The target is a TIGR02996 domain-containing protein from Frigoriglobus tundricola. Its binding site is a helical surface with a hydrophobic centre and a charged rim.

Target sequence: MDFHKATMDEEEPFLRALLANPHDRVTRQVYADWLADRNDPRAEFLHLHARLAAAGSGHPERPGLRQRINQLRALLPSWWLDHVG

Starting design, a 72-residue minibinder: SPEREEEIRYLYIRVVLLVPIVKRKNPDYDNSEVKRRVKEAKRSGSDEEEIRVLREIVAELKAVIKELRAAQ

Predicted structure:
């Protein structure tokens, strides 16, 4: 995977941490919050996934969360989506 | 308390990941004082004190990064 200097200089430590611990909710939240501080739309994707994981089966907000996640999946870079799962 | 332990872990991970950002922008940055403060806060045995110190360190690292970005 080829990371461009301008966007990857600061985020590489987060991406490495996620690669090492892909199921760690706390690390994902740290990264999501860092992206939000930068006004990066990828933050919303991570926050919505966290909300979906926390919502119980049948919770009424789940379909809306899935719909928004799918919209973002069409707009975000595929290399990043592959990396964060 | 599990809630405070999770917050400590969140803040600690944040510190650990912000330091490389500072070092990339300023390779001469020395994080030994940050390491010392984290150890001392953990040794206090107080979750509240540890959270307070970690929040201070996060704020300081964010300010350093902001200054370094402005200098670019």
């Amino acid at each position: 995977m080829d990371f461009h200097k301008a966007t990857m200089d600061e985020e590489e430590p987060f991406l490495r941490a996620l690669l090492a611990n892909p199921h760690d909710r706390v690390t994902r939240q740290v990264y999501a919050d860092w992206l939000a501080d930068r006004n990066d739309p990828r933050a919303e994707f991570l926050h919505l996934h966290a909300r979906l994981a926390a919502a119980g089966s049948g919770h009424p907000e789940r379909p809306g969360l899935r719909q928004r996640i799918n919209q973002l999946r069409a707009l975000l870079p595929s290399w990043w989506l592959d990396h964060v799962g | 308390s599990p809630e405070r332990e999770e917050e400590i872990r969140y803040l600690y991970i944040r510190v650990v990941l912000l330091v490389p950002i500072v070092k990339r922008k300023n390779p001469d940055y020395d994080n030994s004082e940050v390491k010392r403060r984290v150890k001392e806060a953990k040794r206090s045995g107080s979750d509240e004190e540890e959270i307070r110190v970690l929040r201070e360190i996060v704020a300081e690292l964010k300010a350093v990064i902001k200054e370094l970005r402005a200098a670019q």

All structures and binding outcomes described here are computed, and none has been measured.

The centre of the site comprises target Pro13, Phe14, Ala17, Val26 and Val30. The binder lays its first helix across it, making contact through Tyr10, Ile13, Leu17, Ile21 and their neighbours. At the rim, salt bridges join binder Glu6 to target Arg25, and binder Lys25 and Arg69 to target Glu10, among others.

Each design makes one or more replacements in the working design, the best binder so far. Residues belong to the binder unless identified as the target's.

## Design 1

Q: What does Arg24Gln, in the first helix, do?

A: Predicted binding is improved. Arg24 touches target Asp9, hydrogen bonds to its backbone and forms a salt bridge with target Glu12. Glutamine keeps only the hydrogen bond. A shorter, neutral side chain may supply that bond at less cost, though the contacts alone do not explain the gain. Gln24 enters the working design.

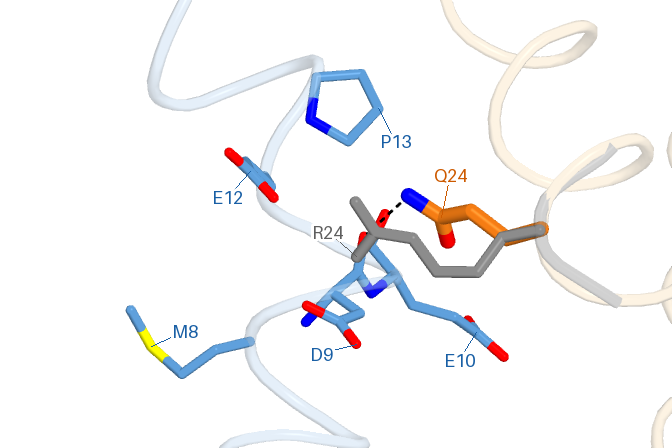
Arg24Gln near target Asp9, Glu12 and Pro13, with the old side chain gray, the new one orange and target residues blue. Dashes in these pictures mark polar contacts in a single prediction; the text counts only contacts that most of the models share.

## Design 2

Q: How do Ile13Val, Pro20Glu and Lys25Tyr fare together?

A: Predicted binding is stronger. Val13 keeps isoleucine's contacts with target Val26 and Val30. Glu20 still rests against target Pro13 and adds a salt bridge to target Arg16, while removing proline may steady the helix. Tyr25 lies against target Glu10, replacing lysine's salt bridge with a hydrogen bond.

Elsewhere, Arg9 leaves target Asp24 and Val26 and sits near the like-charged target Arg25, and Leu17 loses target Ala17. No single replacement can take the credit, and all three are carried forward.

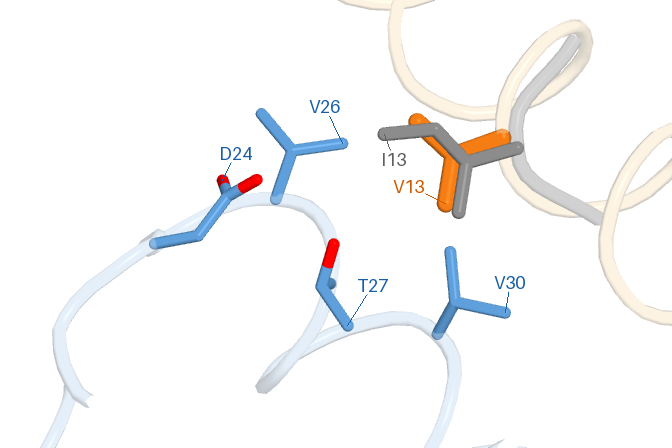
Ile13Val beside target Asp24, Val26, Thr27 and Val30.

## Design 3

Q: What follows from Arg14Phe with Tyr25Phe?

A: Predicted binding is reduced. Phe14 keeps arginine's contact with target Val30 and also reaches target Trp34. Phe25 stays against target Glu10 but has no hydroxyl to hydrogen bond with it. That loss may outweigh the gains, which include a salt bridge from Lys62 to target Asp37, but either replacement could be responsible. Neither is kept.

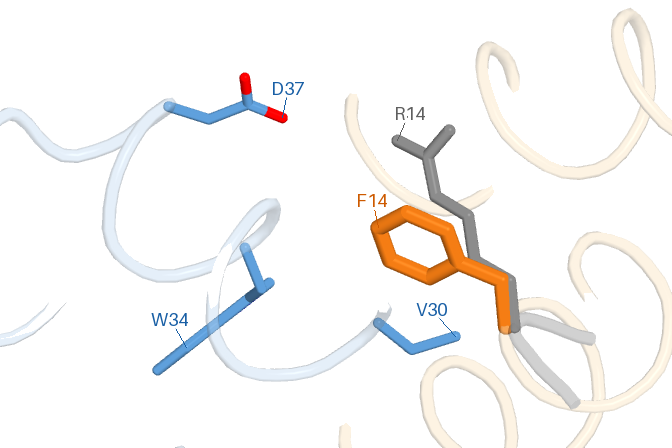
Arg14Phe with target Val30, Trp34 and Asp37.

## Design 4

Q: What happens with Arg9Trp, Tyr10Ile and Ile21Gln?

A: Predicted binding is much weaker, and the binder can no longer be placed reliably. In the working design, Tyr10 lies across target Gln29, Val30 and Asp33, hydrogen bonding to the last, while Ile21 meets target Glu10 and Phe14. Removing the ring and making a hydrophobic position polar are both plausible costs, as is the bulk of Trp9. The working design stands.

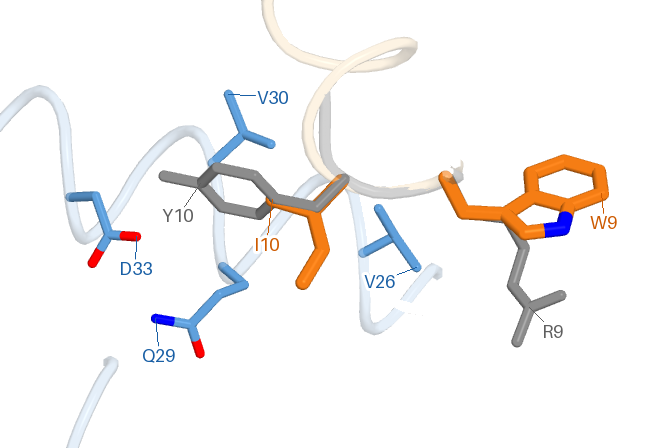
Tyr10Ile and Arg9Trp, laid onto the earlier design's pose, near target Val26, Gln29, Val30 and Asp33.

## Design 5

Q: What is the effect of Leu17Met with Ile57Glu, in the third helix?

A: The pair is expected to enhance affinity. Leu17 touches target Pro13 and Phe14, and the longer, flexible methionine also reaches target Ala17. Position 57 makes no lasting contact with the target before or after. Fuller coverage of the hydrophobic centre is a reasonable explanation, although an indirect effect of Glu57 cannot be excluded. Both join the working design.

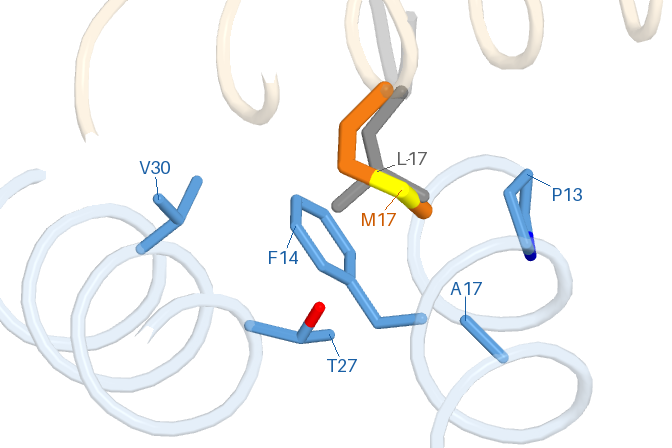
Leu17Met among target Pro13, Phe14, Ala17, Thr27 and Val30.

## Design 6

Q: How does the binder respond to Glu20Tyr, Tyr25Phe and Arg69His?

A: These are predicted to impair binding severely, leaving no trustworthy model of the complex. The old residues provide a salt bridge to target Arg16, plus a hydrogen bond and a salt bridge to target Glu10. Phenylalanine lacks the hydroxyl and histidine is mostly neutral, so target Glu10 probably loses both polar partners. The set is dropped.

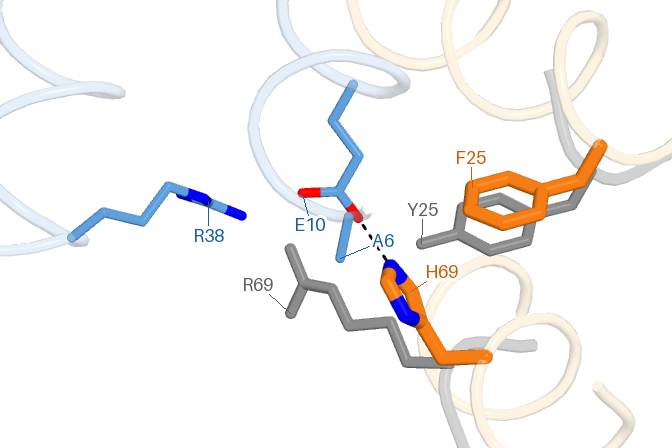
Arg69His and Tyr25Phe near target Ala6, Glu10 and Arg38.

## Design 7

Q: What does Tyr25Leu do alone?

A: Predicted binding is greatly reduced. Tyrosine both lies against target Glu10 and hydrogen bonds to it, whereas leucine makes no consistent contact with the target. This isolates position 25 as important, probably because a long side chain with a hydroxyl suits the carboxylate. Tyr25 stays.

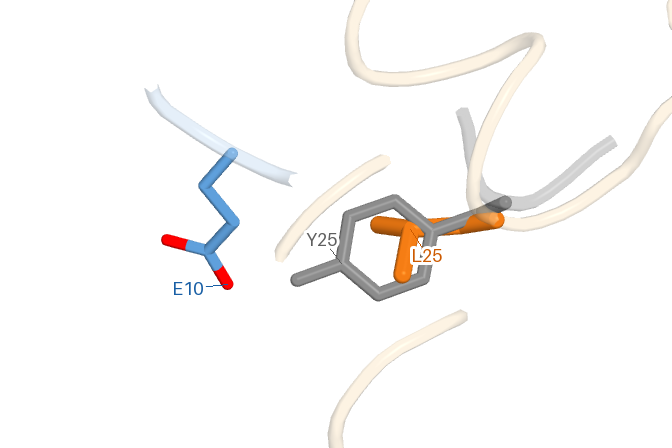
Tyr25Leu beside target Glu10.

## Design 8

Q: And Met17Arg, midway along the first helix?

A: It is expected to reduce affinity sharply. Methionine covers target Pro13, Phe14 and Ala17, while with arginine the bound arrangement is too uncertain to read. These nonpolar residues presumably offer nothing to compensate for burying a charge. The working design keeps Met17.

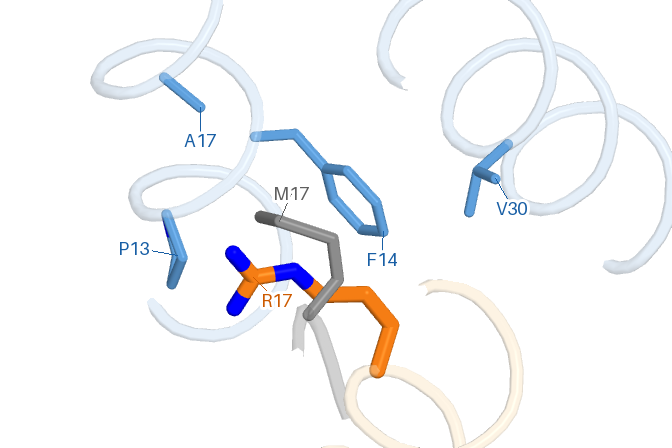
Met17Arg with target Pro13, Phe14, Ala17 and Val30.

## Design 9

Q: What comes of Glu20Gln?

A: Predicted binding is essentially unchanged. Glutamine preserves the contact with target Pro13 but gives up the salt bridge to target Arg16, and Gln24 regains a hydrogen bond to the backbone of target Asp9. The bridge may be worth little, or the regained bond may offset its loss. Glu20 is retained.

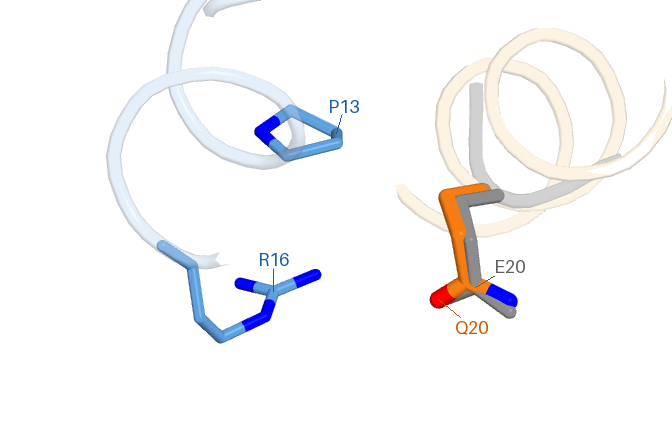
Glu20Gln beside target Pro13 and Arg16.

## Design 10

Q: How do Arg9Lys, Arg14Gln and Ile21Val affect the design?

A: Predicted binding stays about level. Lys9 avoids arginine's close approach to target Arg25 and only grazes target Val26. Gln14 maintains the contact with target Val30. The smaller Val21 still meets target Glu10 and Phe14 but misses target Trp34, which Ile21 now reaches. The effects may be individually small or may cancel, and none of the three is adopted.

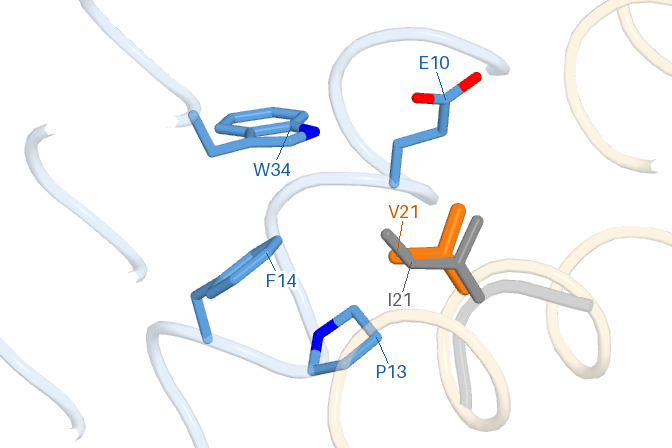
Ile21Val among target Glu10, Pro13, Phe14 and Trp34.

## Design 11

Q: What about Glu6Asp, Arg9Met and Tyr10His, early in the first helix?

A: Predicted binding is far weaker, with no dependable placement of the binder. Aspartate may be too short to preserve the salt bridge from Glu6 to target Arg25, and histidine may not span target Gln29, Val30 and Asp33 as tyrosine does. Any relief of repulsion at position 9 is evidently insufficient. The working design is left as it is.

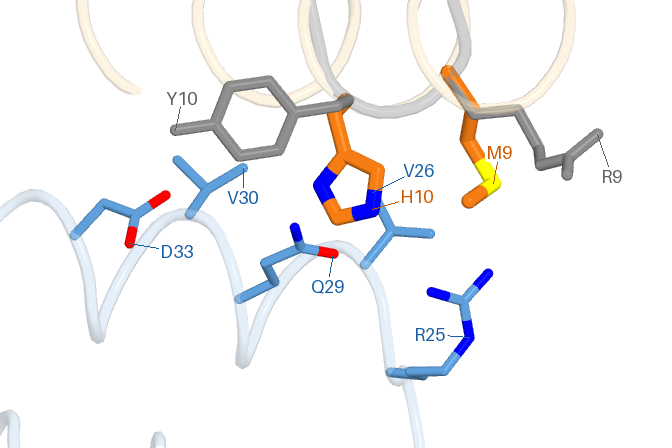
Tyr10His and Arg9Met, laid onto the earlier design's pose, near target Arg25, Val26, Gln29, Val30 and Asp33.

## Design 12

Q: What results from Val13Ile, Ile21His and Arg69Glu?

A: The combination is predicted to impair binding greatly, and its contacts cannot be assigned with confidence. Glu69 would put a negative charge where arginine pairs with target Glu10, and His21 would bring a polar ring to target Phe14 and Trp34. Val13 sits against target Val26, Thr27 and Val30, but isoleucine fits that position in the starting design and seems a less likely cause. All three are discarded.

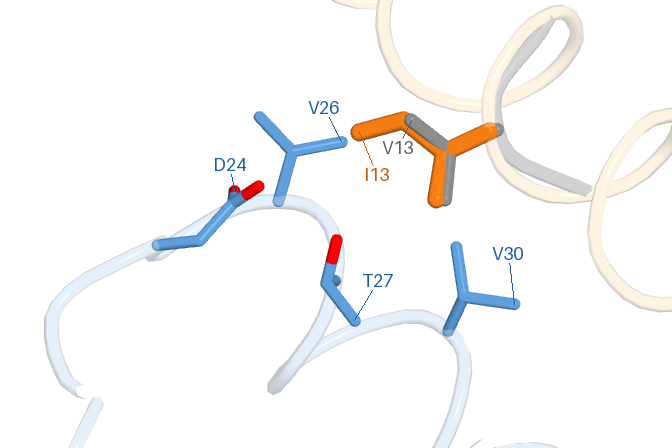
Val13Ile, laid onto the earlier design's pose, with target Asp24, Val26, Thr27 and Val30.

## Design 13

Q: How do Arg9Leu, Gln24Leu and Tyr25Leu compare with the working design?

A: Predicted binding is weaker. Leu9 exchanges the like-charge encounter with target Arg25 for contact with target Val26, and Leu24 touches target Pro13 as glutamine does. Leu25 loses the hydrogen bond and only brushes target Glu10, while Met17 slips off target Ala17. The setback is milder than with Tyr25Leu alone, suggesting that the other leucines partly compensate. None is carried forward.

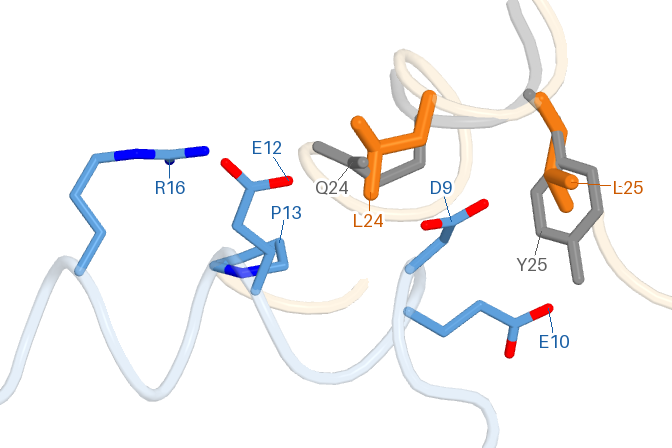
Gln24Leu and Tyr25Leu near target Asp9, Glu10, Glu12 and Pro13.

## Design 14

Q: What do Arg9Ala, Glu20Ala and Tyr25Phe do together?

A: Predicted binding is reduced by a wide margin. Ala9 removes the charge near target Arg25 but scarcely reaches target Val26. Ala20 keeps target Pro13 without bridging to target Arg16, and Phe25 meets target Glu10 without a hydrogen bond. Since Glu20Gln is tolerated, suspicion falls on the missing hydroxyl, though the alanines may contribute. The working design stands.

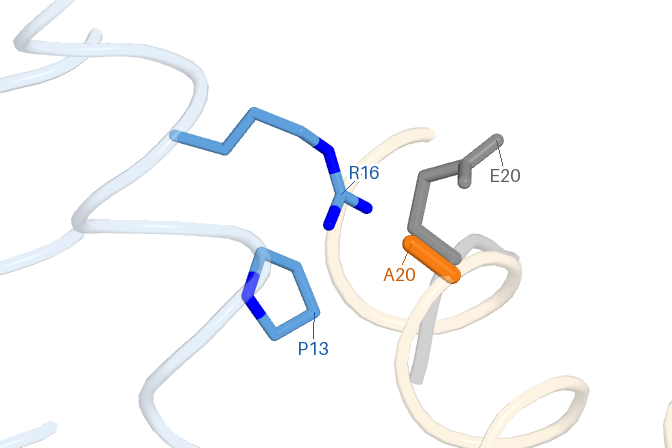
Glu20Ala beside target Pro13 and Arg16.

## Design 15

Q: What is the outcome of Glu20Arg with Arg69Lys?

A: The pair is expected to reduce affinity. Arg20 still touches target Pro13 but cannot pair with target Arg16. Lys69 preserves the salt bridge to target Glu10 and avoids arginine's proximity to target Arg38. A positive charge may be unwelcome near target Arg16, although the two effects are not separated. Neither replacement is kept.

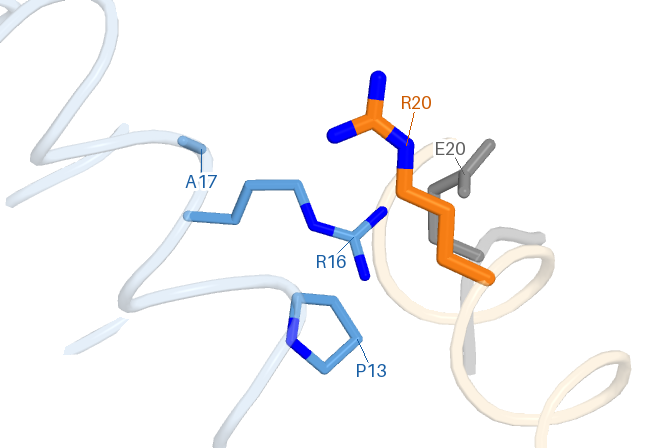
Glu20Arg with target Pro13, Arg16 and Ala17.

## Design 16

Q: How does Glu6Ile fare alongside Tyr10His?

A: Predicted binding is much weaker. Ile6 forfeits the salt bridge to target Arg25 and finds no stable partner. His10 touches target Val26 and Gln29 but loses tyrosine's hold on target Val30 and Asp33, including the hydrogen bond. Val13 also parts from target Thr27, suggesting that this end of the interface loosens. Glu6 and Tyr10 remain.

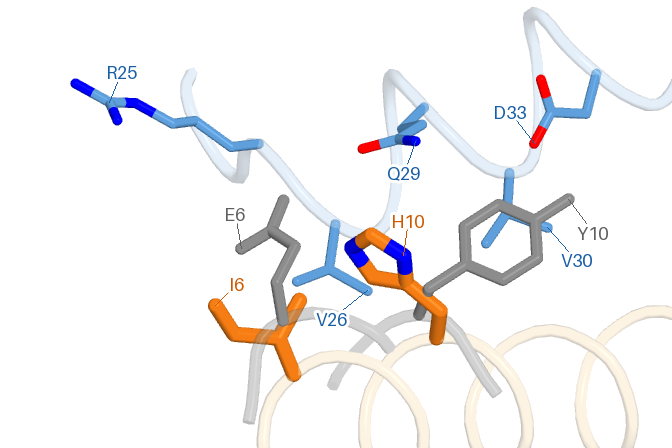
Tyr10His and Glu6Ile near target Arg25, Val26, Gln29, Val30 and Asp33.

## Design 17

Q: What happens with Gln24Leu and, in the third helix, Ile65Met?

A: Predicted binding is effectively unchanged. Leucine rests on target Pro13 just as glutamine does, and Met65 loses only isoleucine's glancing contact with target Glu10. Both positions appear to have some latitude. The working design keeps Gln24 and Ile65.

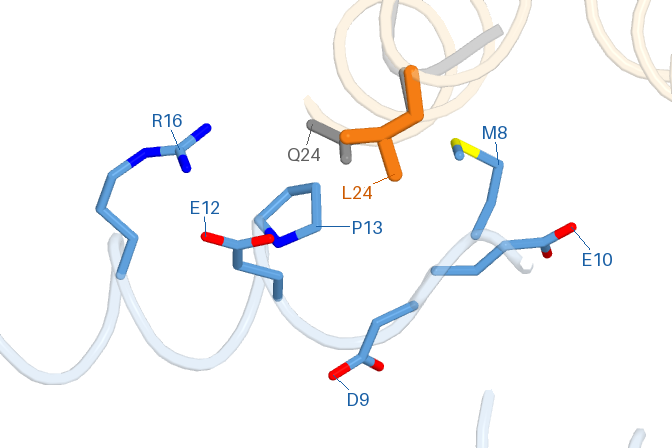
Gln24Leu near target Asp9, Glu12, Pro13 and Arg16.

## What the predictions favor

The best binder overall is Design 5, which carries Ile13Val, Leu17Met, Pro20Glu, Arg24Gln, Lys25Tyr and Ile57Glu. Its predicted binding is far stronger than that of the starting design, and its interface is modelled with confidence.

Final sequence: SPEREEEIRYLYVRVVMLVEIVKQYNPDYDNSEVKRRVKEAKRSGSDEEEIRVLREEVAELKAVIKELRAAQ

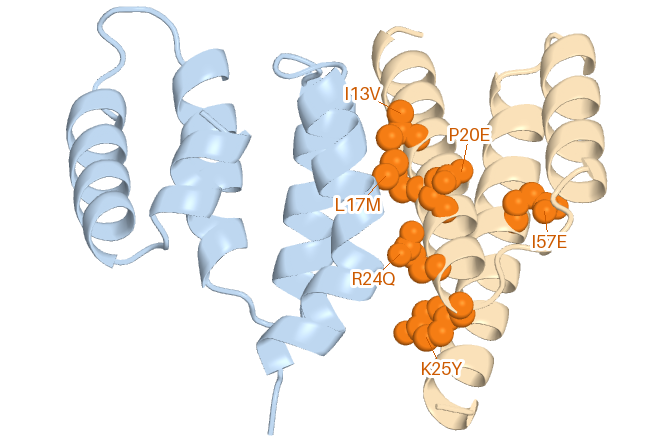
The whole final complex, with the target pale blue, the binder pale orange and side chains that differ from the start as orange spheres.

The predictions favor a helix that presents nonpolar side chains to the centre of the site: a compact Val13 against target Val26, Thr27 and Val30, a flexible Met17 over target Pro13, Phe14 and Ala17, and an aliphatic residue at position 21 against target Phe14.

On either side they favor a tyrosine that combines close contact with a hydrogen bond to an acid, Tyr10 to target Asp33 and Tyr25 to target Glu10. Salt bridges from Glu6 to target Arg25 and from Arg69 to target Glu10 complete the interface. Position 20 accepts glutamate or glutamine, and position 24 does better with glutamine than arginine and appears to tolerate leucine.

The clearest things to avoid, each tested alone, are arginine at position 17 and leucine at position 25. Evidence from combined replacements also argues, less directly, against removing the Tyr25 hydroxyl, replacing Glu6 or Tyr10, making position 21 polar, putting a positive charge at position 20 or taking it away from position 69.